# Fitting a minibinder to a GbsR/MarR family regulator

A surface that mixes oily side chains with charged ones poses an awkward chemical problem. A binder has to cover the hydrophobic patches without crowding them, while sparing nearby charges from burial or repulsion. The target here, a GbsR/MarR family transcriptional regulator from Nocardioides, offered such a surface, mostly helical and rich in leucine, alanine and arginine.

Target sequence: MISEDRLHAAVERVGMTLESVGMSRMSARVFAYVLAEDSDRYTARELAEGLRASPAAISGAVRALVDARLLIRERAPGGGRGDIFRVVDDDVWATILSARIPLIEHLQKAVGEAVEMLDDGSPGRRRLEQTRDFFEFSQQDMAGMPARWAAYQRNRPR

The starting minibinder, 94 residues long: SDDDDEENLRRLIRTMRKILRKAERGEFPNLTPEGRRLFARLIKLLIAVMSGDPDFDADSAEELADILSSPRGRELMALLIASIFFVPDDDDDD

In silico complex, binder last:
Amino acid sequence: MISEDRLHAAVERVGMTLESVGMSRMSARVFAYVLAEDSDRYTARELAEGLRASPAAISGAVRALVDARLLIRERAPGGGRGDIFRVVDDDVWATILSARIPLIEHLQKAVGEAVEMLDDGSPGRRRLEQTRDFFEFSQQDMAGMPARWAAYQRNRPR
Amino acid sequence: SDDDDEENLRRLIRTMRKILRKAERGEFPNLTPEGRRLFARLIKLLIAVMSGDPDFDADSAEELADILSSPRGRELMALLIASIFFVPDDDDDD
Repeated sequence: MISEDRLHAAVERVGMTLESVGMSRMSARVFAYVLAEDSDRYTARELAEGLRASPAAISGAVRALVDARLLIRERAPGGGRGDIFRVVDDDVWATILSARIPLIEHLQKAVGEAVEMLDDGSPGRRRLEQTRDFFEFSQQDMAGMPARWAAYQRNRPR
Repeated sequence: SDDDDEENLRRLIRTMRKILRKAERGEFPNLTPEGRRLFARLIKLLIAVMSGDPDFDADSAEELADILSSPRGRELMALLIASIFFVPDDDDDD
């Protein structure tokens, strides 16, 4: 039961944050909209109407979000017109974490490789070792994050 | 497995190259021109390490260490990590 004005304000605030990390403006607005709006399934037309955007802008945005696995594209039942777009089942955040954490491990490995190119005891090596150690520490926490998130959701009060 | 690790590395490099292109085009609205240049340089150094670029040497590693030891460089590394979560690795449209 969110008002239309409050929905649009939330979409703009969340969308600006997503844009700041490199998501295109319209993709950020679409993703923010589907996270905040009450429905879990949308046609491109419904998205264009809800966001007051052109069909072309929506088409590009939903393609990008499907490629990033932030939306799922489904064929309309019975061969009807247009595809249906929905968020990932259960929990989009668990899906994002599981897909991206293994990629980030390679950044840790890259920093470790750069450490090995610096002379033992040099100030630069010592500083880079600190960054490597921080990523290693952080990876331990990230590896358990999906399970902790799932447990948090099960124990959440209504 | 080794096959999964190699695929993840290729996906990361592809995603980081896309983020680099977005940075060079000015598509990170909160970065100043100087921040954009430093962000692009950080990304290039990391790609060079991950791809085994023969031009990545001890001077390159020292430069990476200097960037990541600064508060600005650490903020940009955090931005890169956040961008990896949300920038699609197969989207060539801009």

All structures and binding effects described here were computed, not measured. Every substitution was made in the binder, each time starting from the best design so far.

## Trial 1: p.Arg11Glu, p.Leu46Phe and p.Asp89Pro

Think of p.Arg11Glu, p.Leu46Phe and p.Asp89Pro together as a predicted upgrade to binding. In the binder's first helix, Arg11 had sat near the target's Arg69 and Arg100; glutamate removed that like-charge pairing while still touching target Leu103. In helix 2, Leu46 had only grazed the target, whereas phenylalanine settled against its Leu107, Ala110 and Val111. Pro89, in the binder's tail, added contact with target Asp67.

Less repulsion and fuller packing may both have helped, though their shares could not be separated. All three substitutions were carried forward.

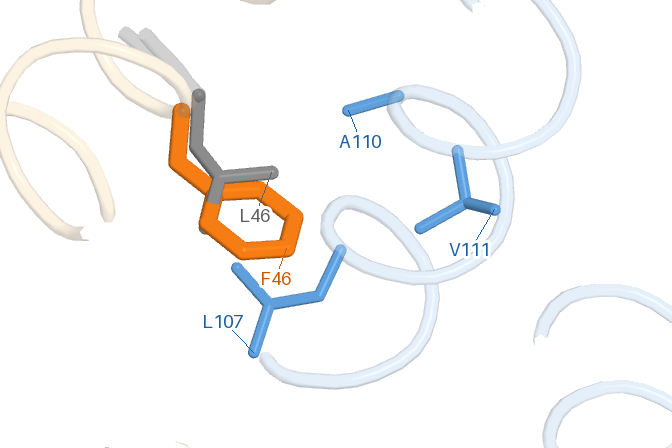
p.Leu46Phe beside target Leu107, Ala110 and Val111, with the old side chain gray, the new one orange and target residues blue. Each close-up shows one of several predicted models, with close polar atoms joined by dashes; only those that persist from model to model count as bonds in the text.

## Trial 2: p.Val49Ile

In the model, p.Val49Ile left binding about as it was, and it was not kept. Both side chains lay against target Ala110 and Glu113 from helix 2, so the extra carbon apparently found little more to cover.

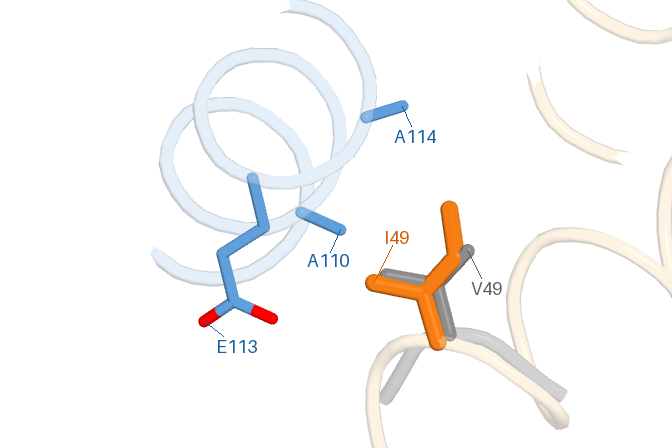
p.Val49Ile with target Ala110, Glu113 and Ala114.

## Trial 3: p.Asp66Thr, p.Phe86Leu and p.Pro89Leu

Prediction placed p.Asp66Thr, p.Phe86Leu and p.Pro89Leu below the best design so far. Threonine in helix 3 gave up Asp66's salt bridge to target Arg127. In helix 4, Phe86 had spanned the target's Leu18, Val21, Met23 and Leu70, but leucine reached only Val21. Leu89 traded target Asp67 for Arg100. Either the lost bridge or the thinner hydrophobic packing could have been costly.

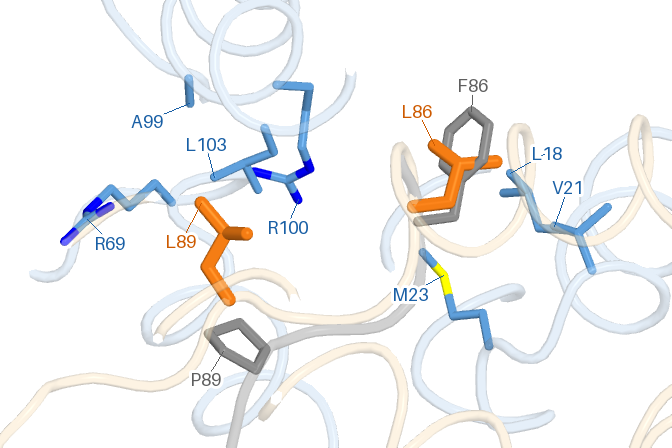
p.Phe86Leu and p.Pro89Leu among target residues including Leu18, Val21, Met23 and Arg100.

## Trial 4: p.Glu11Asp, p.Phe28Met and p.Pro88Asp

Together, p.Glu11Asp, p.Phe28Met and p.Pro88Asp decreased the binder's predicted affinity. The shorter Asp11 scarcely reached target Leu103. Met28, in the loop after helix 1, kept target Gly22 but lost Val21. Pro88 had rested on the target's Ala64, Asp67 and Ala68, while aspartate held only Ala68, perhaps because an acid was unwelcome near Asp67. Each substitution shed contact, so none could be singled out.

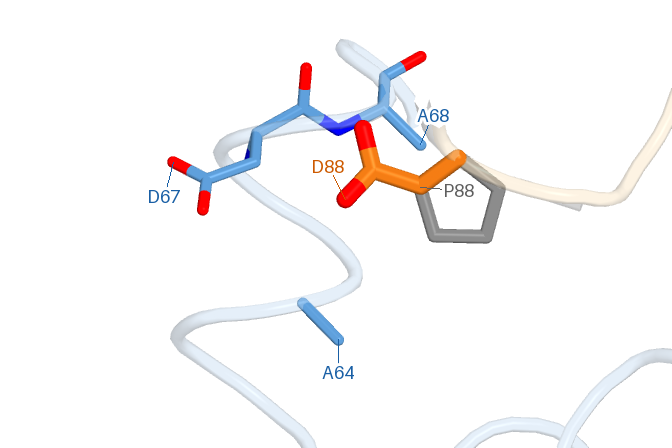
p.Pro88Asp with target Ala64, Asp67 and Ala68.

## Trial 5: p.Asp92Gln

p.Asp92Gln made computed binding essentially no different. Neither residue made lasting contact with the target, suggesting that this charge in the binder's tail mattered little.

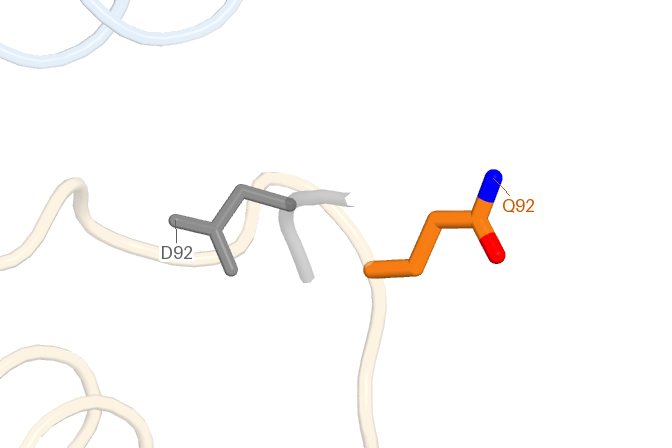
p.Asp92Gln, with the old binder laid onto the new pose and no target residue near enough to draw.

## Trial 6: p.Glu11Leu, p.Ala58Met and p.Asp93Glu

The combination of p.Glu11Leu, p.Ala58Met and p.Asp93Glu amounted to a neutral change for predicted binding. Leu11 kept the contact with target Leu103, Met58 in helix 3 merely brushed target Met117, Leu118 and Asp119, and Glu93 stayed clear. The binder's Glu62 lost its salt bridge to target Arg127 without evident cost. Position 11 may have needed enough reach and no positive charge, more than an acid as such.

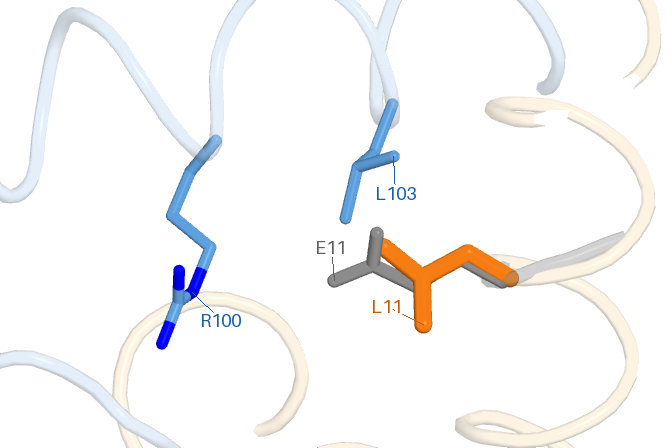
p.Glu11Leu with target Arg100 and Leu103.

## Trial 7: p.Leu9Tyr, p.Phe86Ile and p.Pro88Met

Introducing p.Leu9Tyr, p.Phe86Ile and p.Pro88Met weakened modelled binding. Tyr9 lay against target His106, as leucine had. Ile86 retained the target's Val21 and Met23 but lost Leu18 and Leu70, and Met88 kept Ala68 while exchanging Ala64 and Asp67 for Arg100. A new salt bridge between binder Glu11 and target Arg100 did not rescue the design. As in trial 3, losing the ring at position 86 was a plausible but unisolated cause.

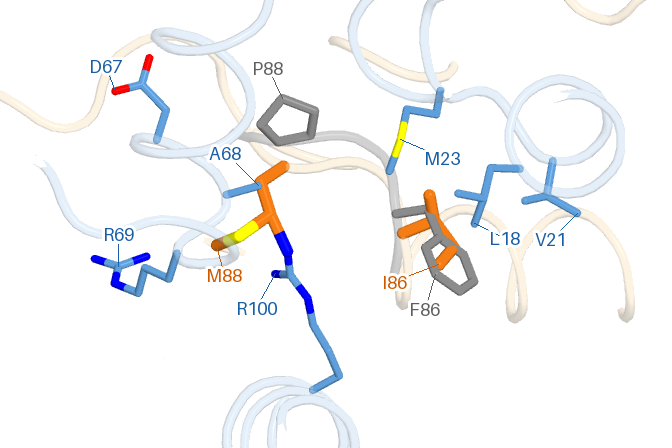
p.Phe86Ile and p.Pro88Met among target residues including Leu18, Val21, Met23, Ala68 and Arg100.

## Trial 8: p.Phe28Thr

p.Phe28Thr fell below the best design so far in predicted binding. Phenylalanine had covered target Val21 and Gly22, whereas threonine made no persistent contact. The binder's Lys22 also lost its hydrogen bond to the backbone of target Gly22. Together with the methionine in trial 4, this suggested that the loop needed a broad hydrophobic side chain to span the patch.

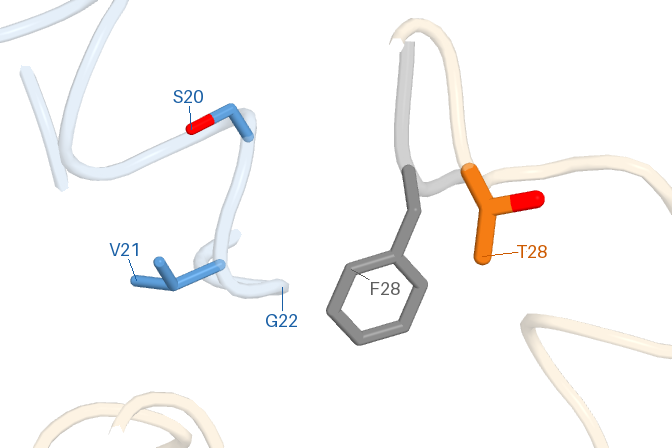
p.Phe28Thr with target Ser20, Val21 and Gly22.

## Trial 9: p.Asp5Asn

The p.Asp5Asn change did not appreciably alter computed affinity. At the start of helix 1, asparagine preserved the backbone hydrogen bond with target His106, but gave up a further hydrogen bond to it and a salt bridge to target Lys109. Those interactions were probably exposed to water, where they tend to be worth little.

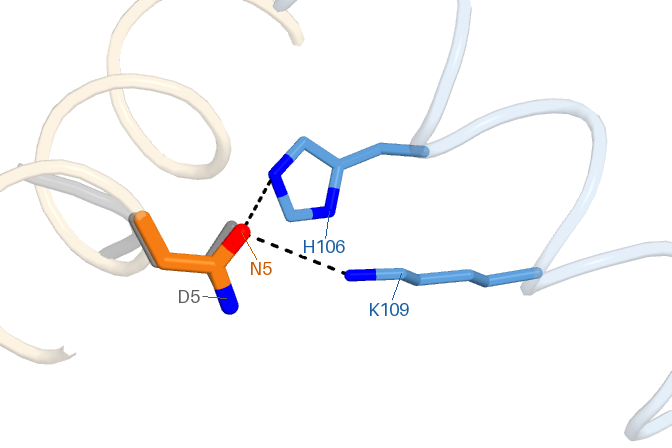
p.Asp5Asn with target His106 and Lys109.

## Trial 10: p.Leu9Glu

p.Leu9Glu made predicted binding neither stronger nor weaker. Glutamate leaned on target His106 just as leucine and tyrosine had, so this contact in helix 1 seemed undemanding about chemistry.

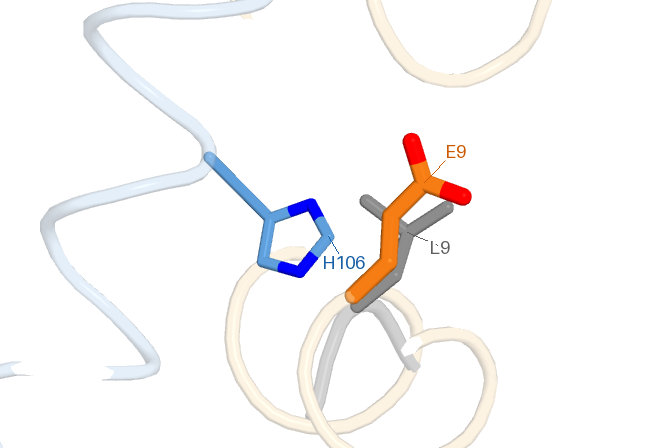
p.Leu9Glu with target His106.

## Trial 11: p.Ala58Arg

Think of p.Ala58Arg as a neutral substitution in the model. Alanine had only skimmed target Met117 and Leu118, while arginine reached a salt bridge with target Asp119. Elsewhere, binder Pro88 slipped off target Ala64. The new ion pair may have done no more than repay the cost of ordering a long side chain.

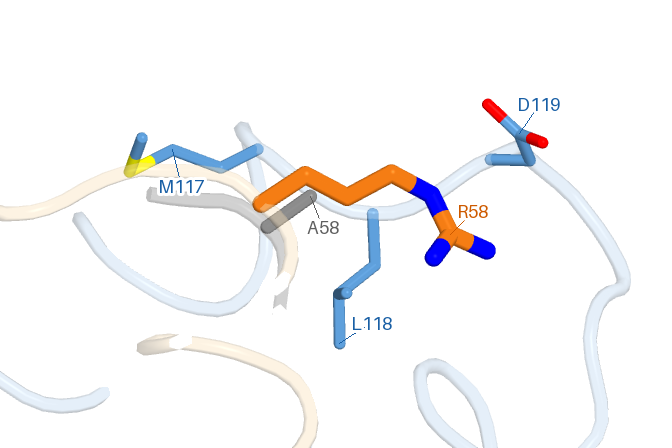
p.Ala58Arg with target Met117, Leu118 and Asp119.

## Trial 12: p.Phe46His

p.Phe46His weakened the binder's predicted hold on the target. Histidine kept target Leu107 but lost Ala110 and Val111. A smaller, more polar ring probably suited this hydrophobic patch poorly, which supported a role for Phe46 in trial 1.

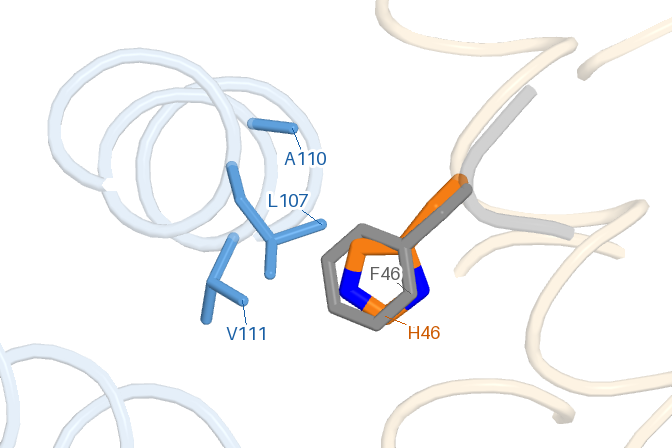
p.Phe46His with target Leu107, Ala110 and Val111.

## Trial 13: p.Phe56Met

Prediction put p.Phe56Met about level with the best design so far. In the loop between helices 2 and 3, methionine lost target Ala114 but kept Met117, which binder Ala61 now touched too. A flexible hydrophobic chain appeared to be an adequate stand-in for the ring.

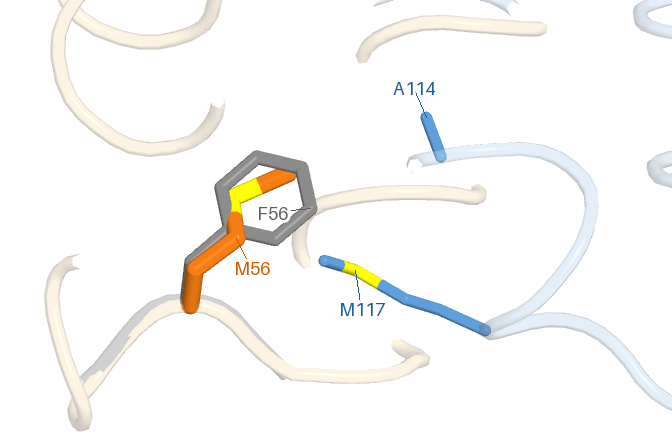
p.Phe56Met with target Ala114 and Met117.

## Trial 14: p.Leu9Glu, p.Ser83Ala and p.Pro88Ala

Combining p.Leu9Glu, p.Ser83Ala and p.Pro88Ala did not noticeably shift expected affinity. Glu9 again met target His106. Ala83, in helix 4, could not make serine's hydrogen bond to the backbone of target Val21, yet the design tolerated the loss. Ala88 preserved proline's contacts with target Ala64, Asp67 and Ala68, unlike aspartate or methionine, suggesting that a compact nonpolar residue fitted there.

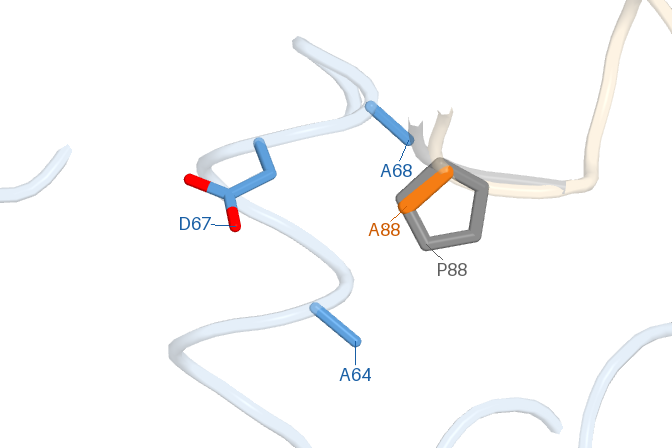
p.Pro88Ala with target Ala64, Asp67 and Ala68.

## Trial 15: p.Phe56Leu, p.Asp57Val and p.Asp92Tyr

p.Phe56Leu, p.Asp57Val and p.Asp92Tyr made predicted binding much weaker. Leu56 lost hold of both target Ala114 and Met117, although neighboring Val57 moved against Met117. Tyr92 gained packing and a hydrogen bond with target Asp67, while binder Glu62 lost its bridge to target Arg127.

Branched leucine may have lacked methionine's reach, or removing Asp57 may have disturbed the loop. The trial could not assign the blame.

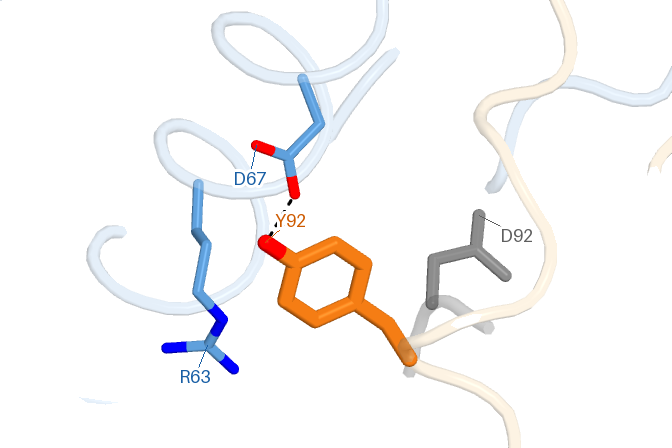
p.Asp92Tyr with target Arg63 and Asp67, the old binder laid onto the new pose.

## Trial 16: p.Lys18Asn

p.Lys18Asn counted as a predicted upgrade to binding and was carried forward. Neither residue at this position in helix 1 steadily touched the target, and the only other change was that binder Val49 left target Glu113. The contacts did not explain the gain.

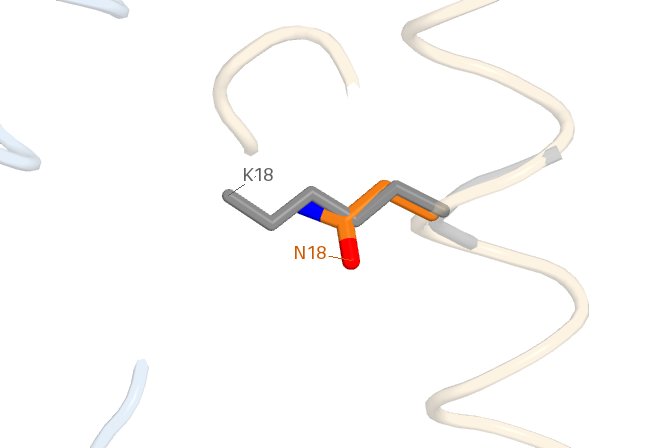
p.Lys18Asn, with no target residue close enough to draw.

## Trial 17: p.Ala65Pro, p.Leu68Pro and p.Phe86Val

Together, p.Ala65Pro, p.Leu68Pro and p.Phe86Val sharply weakened predicted binding, and the binder could not be placed reliably on the target. Ala65 had nestled against target Gly124 and Leu128, with Leu68 lightly touching Val111, Leu128 and Thr131. Proline cannot donate a backbone hydrogen bond, so two of them probably disrupted helix 3. Valine also removed the ring at position 86, but the new contacts remained unknown.

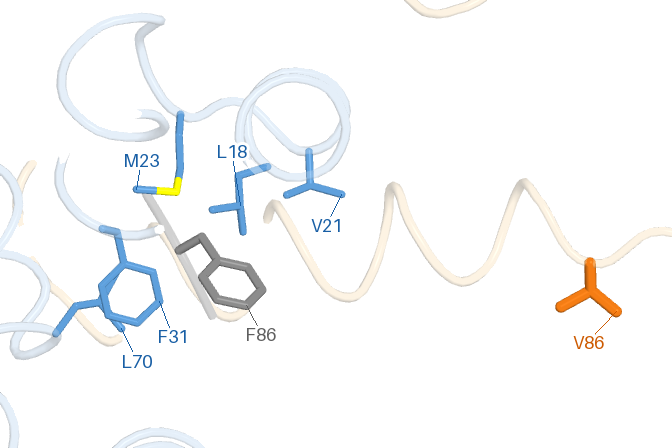
p.Phe86Val, laid onto the earlier design's pose, with target Leu18, Val21, Met23, Phe31 and Leu70.

## Trial 18: p.Met50Tyr

Modelling placed p.Met50Tyr far below the best design so far. From helix 2, tyrosine kept methionine's contacts with target His106 and Ala110 and added hydrogen bonds to the backbone of His106 and Leu107. However, binder Leu12 lost its packing against target Leu107. The rigid ring may have crowded this hydrophobic region, at a price the hydrogen bonds could not repay.

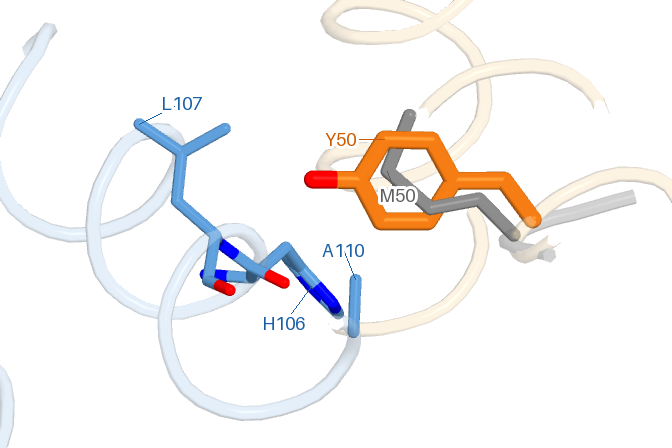
p.Met50Tyr with target His106, Leu107 and Ala110.

## What this target wants from a binder

The best design overall came from trial 16 and carried p.Arg11Glu, p.Lys18Asn, p.Leu46Phe and p.Asp89Pro. Its predicted binding was far better than the starting design's, and its interface was modelled with confidence.

Final sequence: SDDDDEENLRELIRTMRNILRKAERGEFPNLTPEGRRLFARLIKLFIAVMSGDPDFDADSAEELADILSSPRGRELMALLIASIFFVPPDDDDD

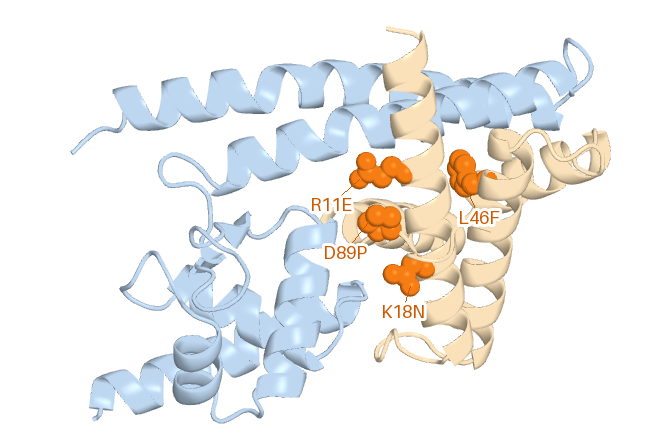
The final complex, with the target pale blue, the binder pale orange and side chains that differ from the start shown as orange spheres.

The predictions favored well-fitted hydrophobic packing. Single substitutions supported keeping binder Phe46 on target Leu107, Ala110 and Val111, Phe28 on Val21 and Gly22, and flexible Met50 beside His106 and Ala110. Every design that replaced binder Phe86 fared worse, though always with other changes. Phenylalanine or methionine served at position 56, and proline or alanine at 88. Binder Leu12, Met16 and Phe85 also lined the interface but went untested.

Near target Arg69 and Arg100, the predictions favored glutamate or leucine at binder position 11; in the final model, Glu11 formed a salt bridge with Arg69. Binder Glu62 and Asp66 paired with target Arg127, though the former seemed dispensable. Asn18 was preferred to lysine for reasons that stayed unclear.

The predictions argued against smaller or polar replacements for the key phenylalanines, tyrosine at position 50 and, probably, prolines within helix 3. Adding a salt bridge or hydrogen bond was no guarantee of improvement, and it did not appear to make up for lost packing.